Q: The target is an NlpC/P60 domain-containing protein from Opitutaceae, with this sequence: MKPYFHDEARRRALDADARSWVGTPFFRRGASKGPRGGVDCVMLAHELMVAAGAMTRETVFPGYSLDHAKHSTRSVMLRWILDLPQFAGRCVMVPVYEPPMPGDLVALKSGFSDHHLAVVIDFGQVVHAVERRGVIIHDIAETAFRGRVLYVLRLMEVFV

The starting minibinder is: MTEEEKKEIARLVLKLIIDILYDEDEEVSDESFDLIVDLEERGLLSDEDIEKARKAIEDYRRRR

Every structure and outcome here comes from a prediction, not a measurement.

In the binder's first helix, E8 rests against M93 on a target strand. Could E8M cost the binder some of its grip?

A: Yes, the predicted grip loosens. M8 still meets M93, but the binder's L16 loses target K109. A more hydrophobic side chain apparently adds little here.

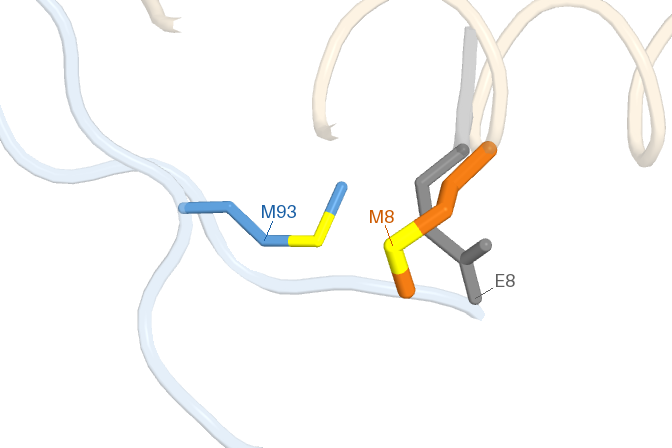
E8M beside target M93, with the old side chain in gray, the new one in orange and target residues in blue. Dashes in these pictures mark polar contacts in a single prediction; the description keeps to bonds found in a majority of the models.

Q: What consequence does E8F, at that same contact, have for binding?

A: Predicted binding becomes weaker. The ring touches M93 without finding another partner, and the binder's E31 slips off target H71 and S72. The starting design remains the parent, the best so far.

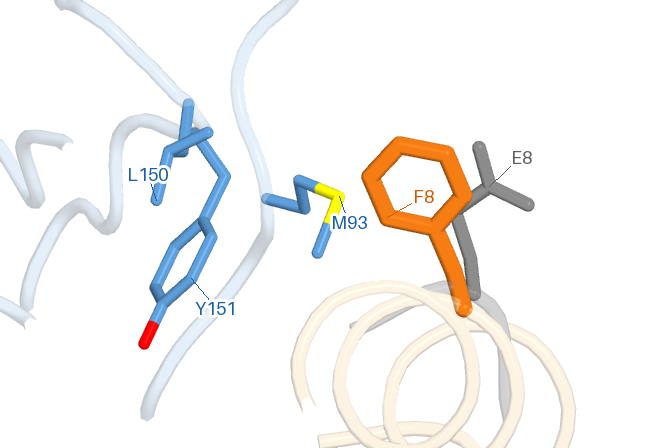
E8F with target M93, L150 and Y151.

Q: Further along the first helix, I9 touches target M93 and Y151, and L12 touches Y151. Does I9P/L12F lose or gain affinity?

A: It is predicted to lose affinity, and the model cannot place it reliably. Proline may disrupt the helix, though the larger F12 could also contribute.

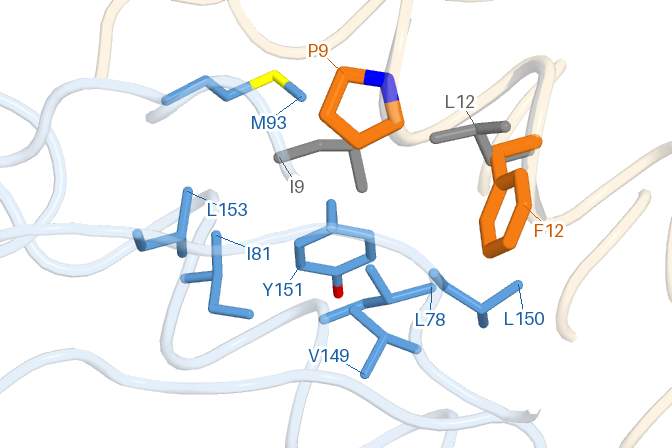
I9P/L12F laid onto the parent's pose, near target M93, L150 and Y151.

Q: The binder's E5 touches target V92 and M93 and hydrogen-bonds to the M93 backbone. R42, in the second helix, touches target L82 and forms a salt bridge with D83, but sits near the like-charged R79. What is the expected affinity change for E5Q/R42M?

A: None to speak of, so the parent stays. Q5 keeps only the M93 packing, and M42 lies against L78 and L82. Added hydrophobic contact and relief from repulsion may offset the lost polar bonds.

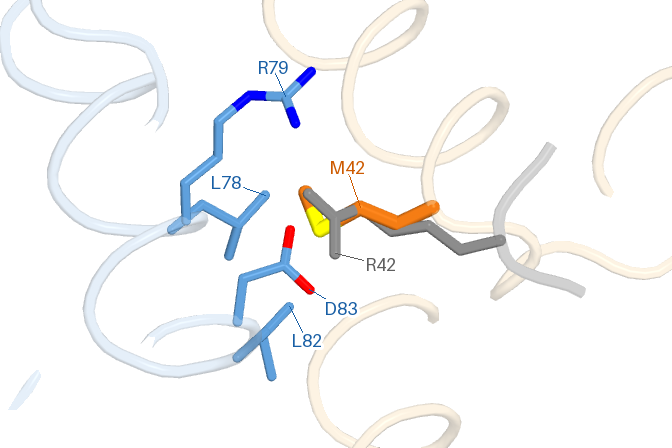
R42M with target L78, R79, L82 and D83.

Q: In the first helix, K6 leans on target L82 and L16 on target K109. Could K6P/L16V weaken the hold?

A: Yes, the predicted hold weakens, and the pose becomes uncertain. Proline lacks the backbone NH that a helix uses, making it a suspect, but valine's share is unknown.

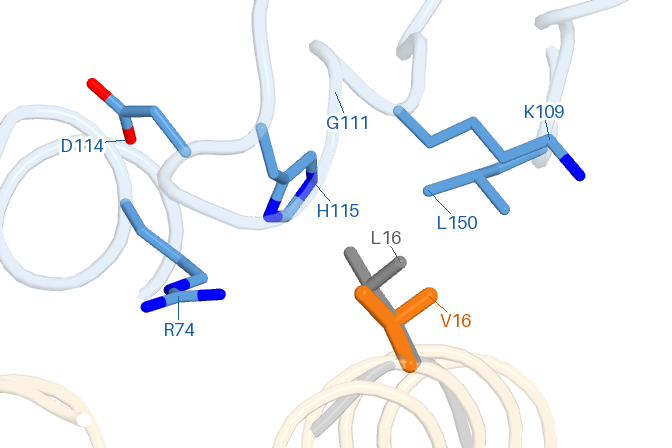
L16V laid onto the parent's pose, near target K109, H115 and L150.

Q: The binder's E5 bonds to the target's M93 backbone, and its L35, in the second helix, touches target R74 and L78. What does E5F/L35I do to binding?

A: Binding is predicted to weaken, with no dependable pose. The loss could come from the missing hydrogen bond or from isoleucine's branching, which suits a helix less well.

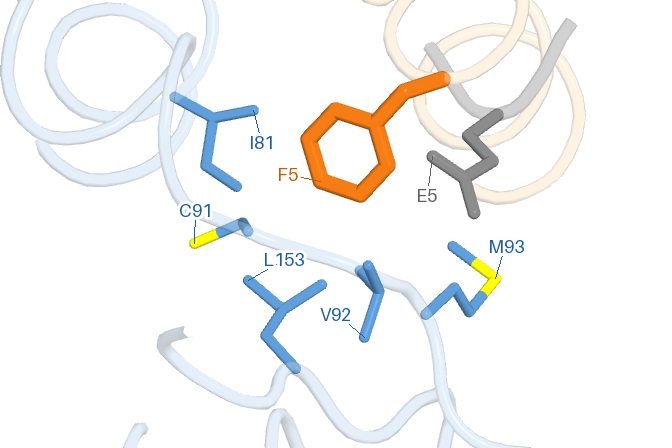
E5F with target I81, C91, V92 and M93.

Q: The binder's L16 lies against target K109. Does L16D lose or gain affinity?

A: It gains a great deal of predicted affinity and becomes the parent. D16 touches target K109, S110 and L150, and hydrogen-bonds to both the side chain and backbone of S110. The binder's L12 also reaches L150, although its I20 leaves target F112. A carboxylate probably suits this polar spot beside a lysine better than leucine does.

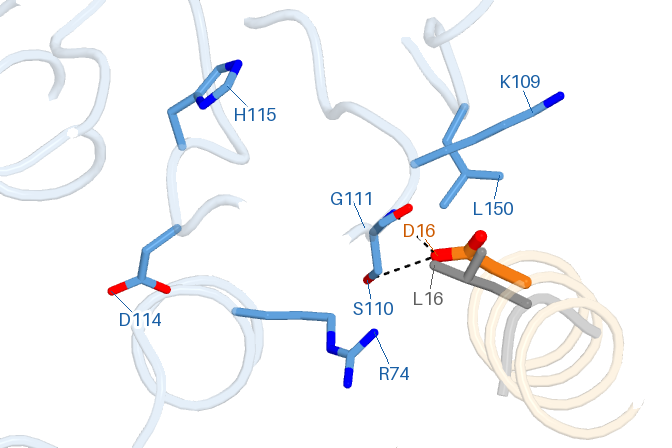
L16D with target K109, S110, H115 and L150.

Q: In this parent, E5 bonds to the target's M93 backbone, and E31, in the second helix, touches target S72. What change in affinity is expected from E5D/E31S?

A: Essentially none, and it is not kept. D5 touches M93 without the hydrogen bond, while S31 only grazes S72 and R74. Those original contacts seem to contribute little in this parent.

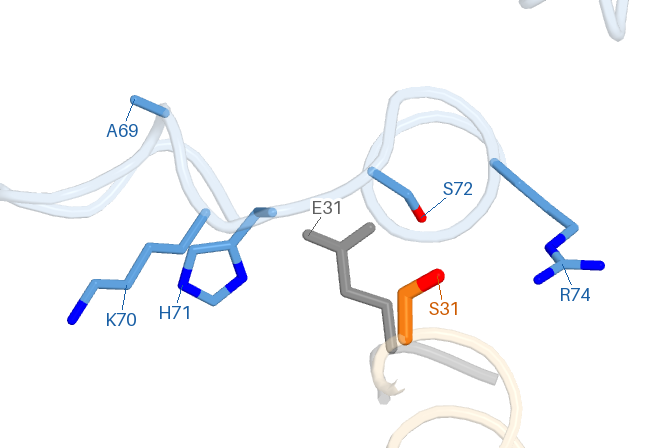
E31S with target H71, S72 and R74.

Q: Besides E5 at target M93, the first helix has I17, which just brushes target R74. Could E5L/I17A cost some grip?

A: No, the predicted grip stays about the same, and so does the parent. L5 lies against target C91 and M93, perhaps trading the hydrogen bond for comparable packing. A17 remains marginal to the interface.

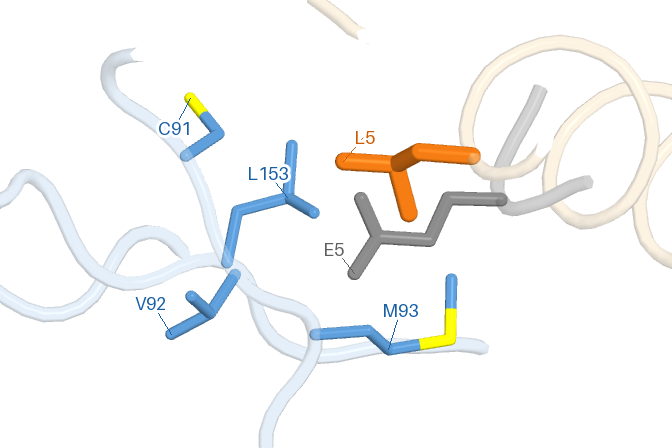
E5L with target C91, V92, M93 and L153.

Q: The binder's I9 touches target M93 and Y151, and V13, a turn later, meets L78 on a target helix. How does I9R/V13F affect binding?

A: Predicted binding becomes much weaker, and no reliable pose emerges. A charge in a hydrophobic patch and a ring in place of a small valine are both plausible causes.

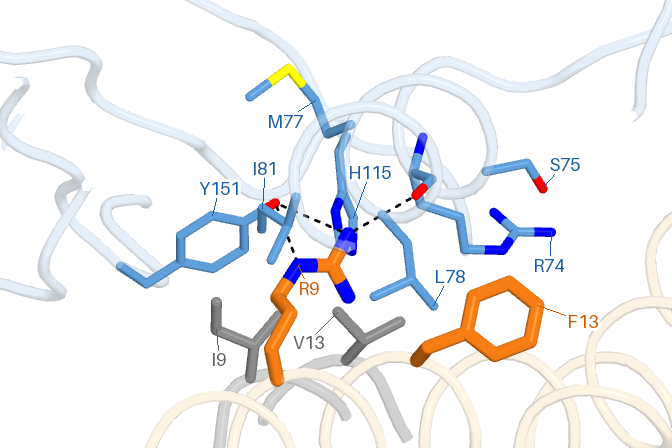
I9R/V13F with target R74, L78, I81 and Y151.

Q: I9 sits against target M93 and Y151, and L12 against target L150 and Y151. Does I9W/L12W lose or gain affinity?

A: It loses heavily in the prediction. W9 reaches target M77, L78 and I81 and hydrogen-bonds to Y151, but leaves M93, while W12 retains only L150. Despite the new contacts, the rings may be too bulky for the helix to sit well.

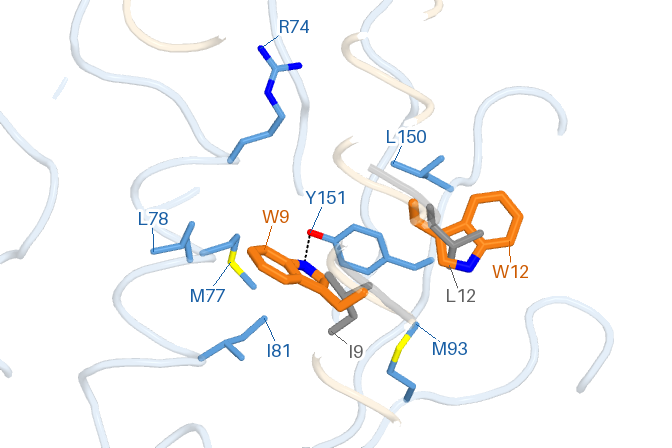
I9W/L12W with target M77, L78, I81, L150 and Y151.

Q: With the binder's E5 bonded to the target's M93 backbone and its L12 against L150 and Y151, what is the expected affinity change for E5Y/L12V?

A: An increase, making this candidate the parent. Y5 settles among target I81, F87, C91 and V92, while the binder's M1 gives up its packing there. V12 keeps leucine's partners, and D16 gains a salt bridge with target K109. The ring may fill a hydrophobic pocket, or the smaller valine may let the helix settle, but their effects cannot be separated.

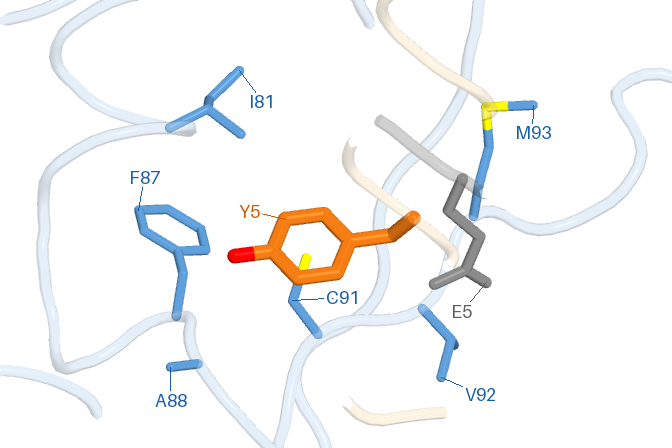
E5Y with target I81, F87, C91 and V92.

Q: The binder's E31 now hydrogen-bonds to target S72 and S75 and forms a salt bridge with R74. Could E31Q loosen the grip?

A: Yes, the predicted grip loosens sharply. Q31 merely touches S72, the pose shifts, and the binder's D16 loses its bonds to target K109 and H115. Glutamine is similar in size, so the charge probably matters. The earlier tolerance of serine came in a parent where E31 lacked this network.

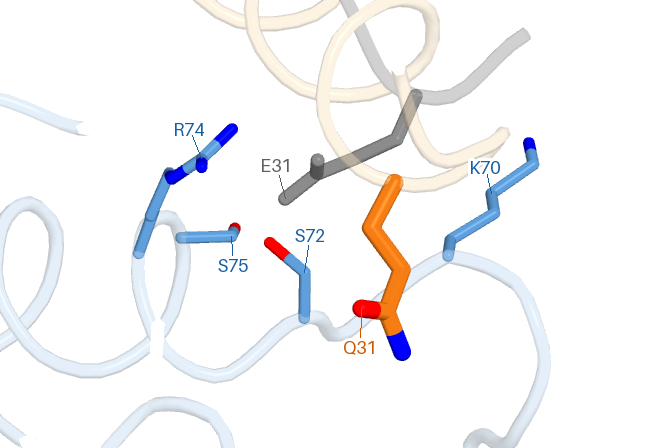
E31Q with target K70, S72, R74 and S75.

Q: What follows from V13R/E31Y, which changes the binder's contact with target L78 along with that network?

A: Much weaker predicted binding, with no trustworthy pose. Tyrosine cannot form the salt bridge, and arginine brings a long, charged side chain to a hydrophobic contact. Either could be responsible.

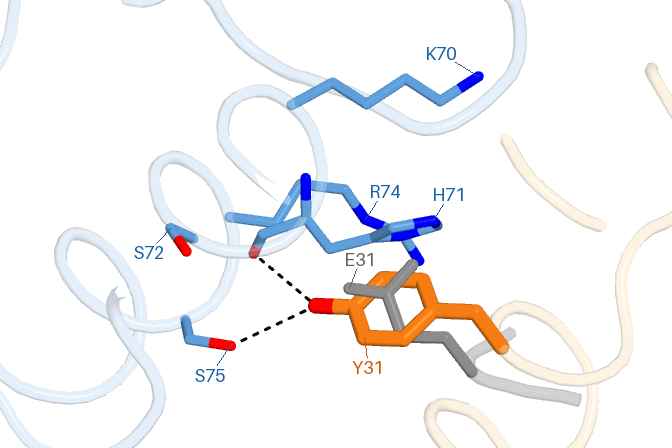
E31Y with target S72, R74 and S75.

Q: In the second helix, S32 hydrogen-bonds to target R74, and L35 rests on R74 and L78. Does S32E/L35Y lose or gain affinity?

A: It loses predicted affinity. The binder shifts, with E32 forming a salt bridge to target R79, and Y35 touching R79 and hydrogen-bonding to D83. Meanwhile, its I9 leaves target Y151 and its Y5 leaves C91. The new bonds seem not to repay the displacement.

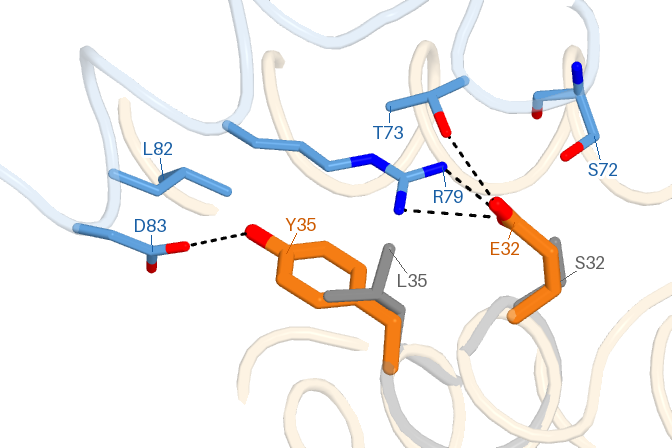
S32E/L35Y with target S72, R79 and D83, the old binder laid onto the new pose.

Q: The binder's E8 touches target M93, and its S32 bonds to target R74. What affinity change is expected for E8N/S32A?

A: A large decrease. N8 still touches M93, but A32 has no hydroxyl and hardly reaches R74. The binder's D16 also exchanges its K109 salt bridge for hydrogen bonds to target S110. Losing the serine's bond may matter, as may asparagine's poor fit to helices.

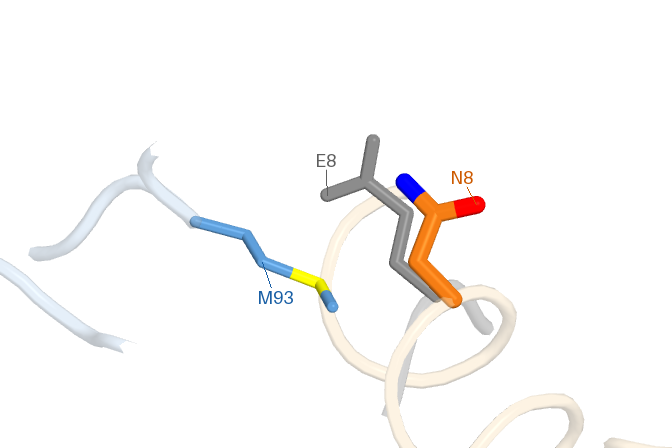
E8N with target M93.

Q: E8 lies against target M93, and I9 now against target Y151 and L153. Could E8Q/I9V cost the binder some grip?

A: No, the predicted grip tightens, and both substitutions are kept. Q8 stays on M93, V9 touches M93 as well as Y151 and L153, and the binder's Y5 gains a hydrogen bond to the target's I81 backbone. A smaller residue at position 9 may allow a closer fit, though glutamine could share the credit.

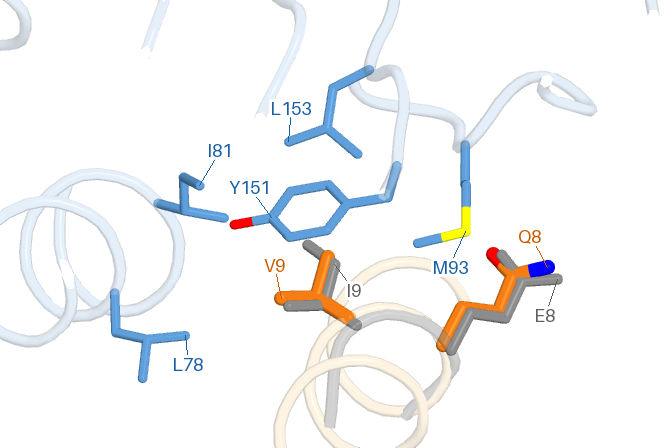
E8Q/I9V with target L78, I81, M93, Y151 and L153.

Q: Which design is best overall?

A: The one carrying E5Y/E8Q/I9V/L12V/L16D. It is predicted to bind far better than the start, with a confidently modelled interface. Its sequence is: MTEEYKKQVARVVLKDIIDILYDEDEEVSDESFDLIVDLEERGLLSDEDIEKARKAIEDYRRRR

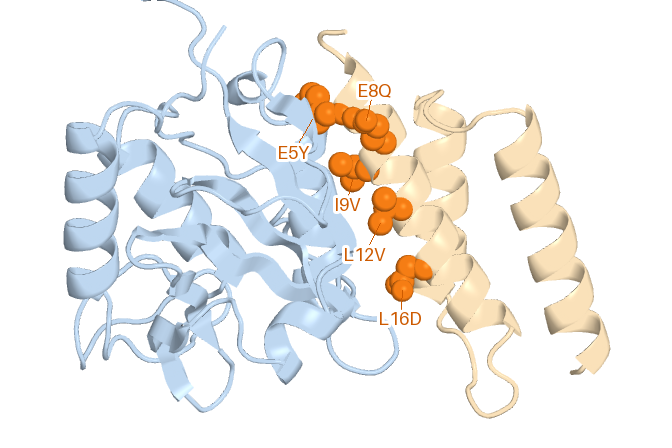
The final complex, with the target in pale blue, the binder in pale orange and side chains that differ from the start as orange spheres.

Q: What does this target want from a binder?

A: The predictions favor a first helix with tyrosine at position 5, beside target I81, F87, C91 and V92, followed by compact hydrophobic residues. Valines at 9 and 12 cover target M93, L150, Y151 and L153, and V13 meets L78. A polar glutamine serves at 8, although Y5, Q8, V9 and V12 all arrived in paired substitutions. The clearest single gain is aspartate at 16, facing target K109 and H115.

On the second helix, they favor keeping E31 for target S72, R74 and S75, with S32 bonded to R74 and L35 against R74 and L78. They argue against methionine or phenylalanine at 8, and against removing the charge at 31 once its network has formed. On the weaker evidence of paired substitutions, they also discourage prolines in the first helix and large or charged side chains at 9, 12 and 13.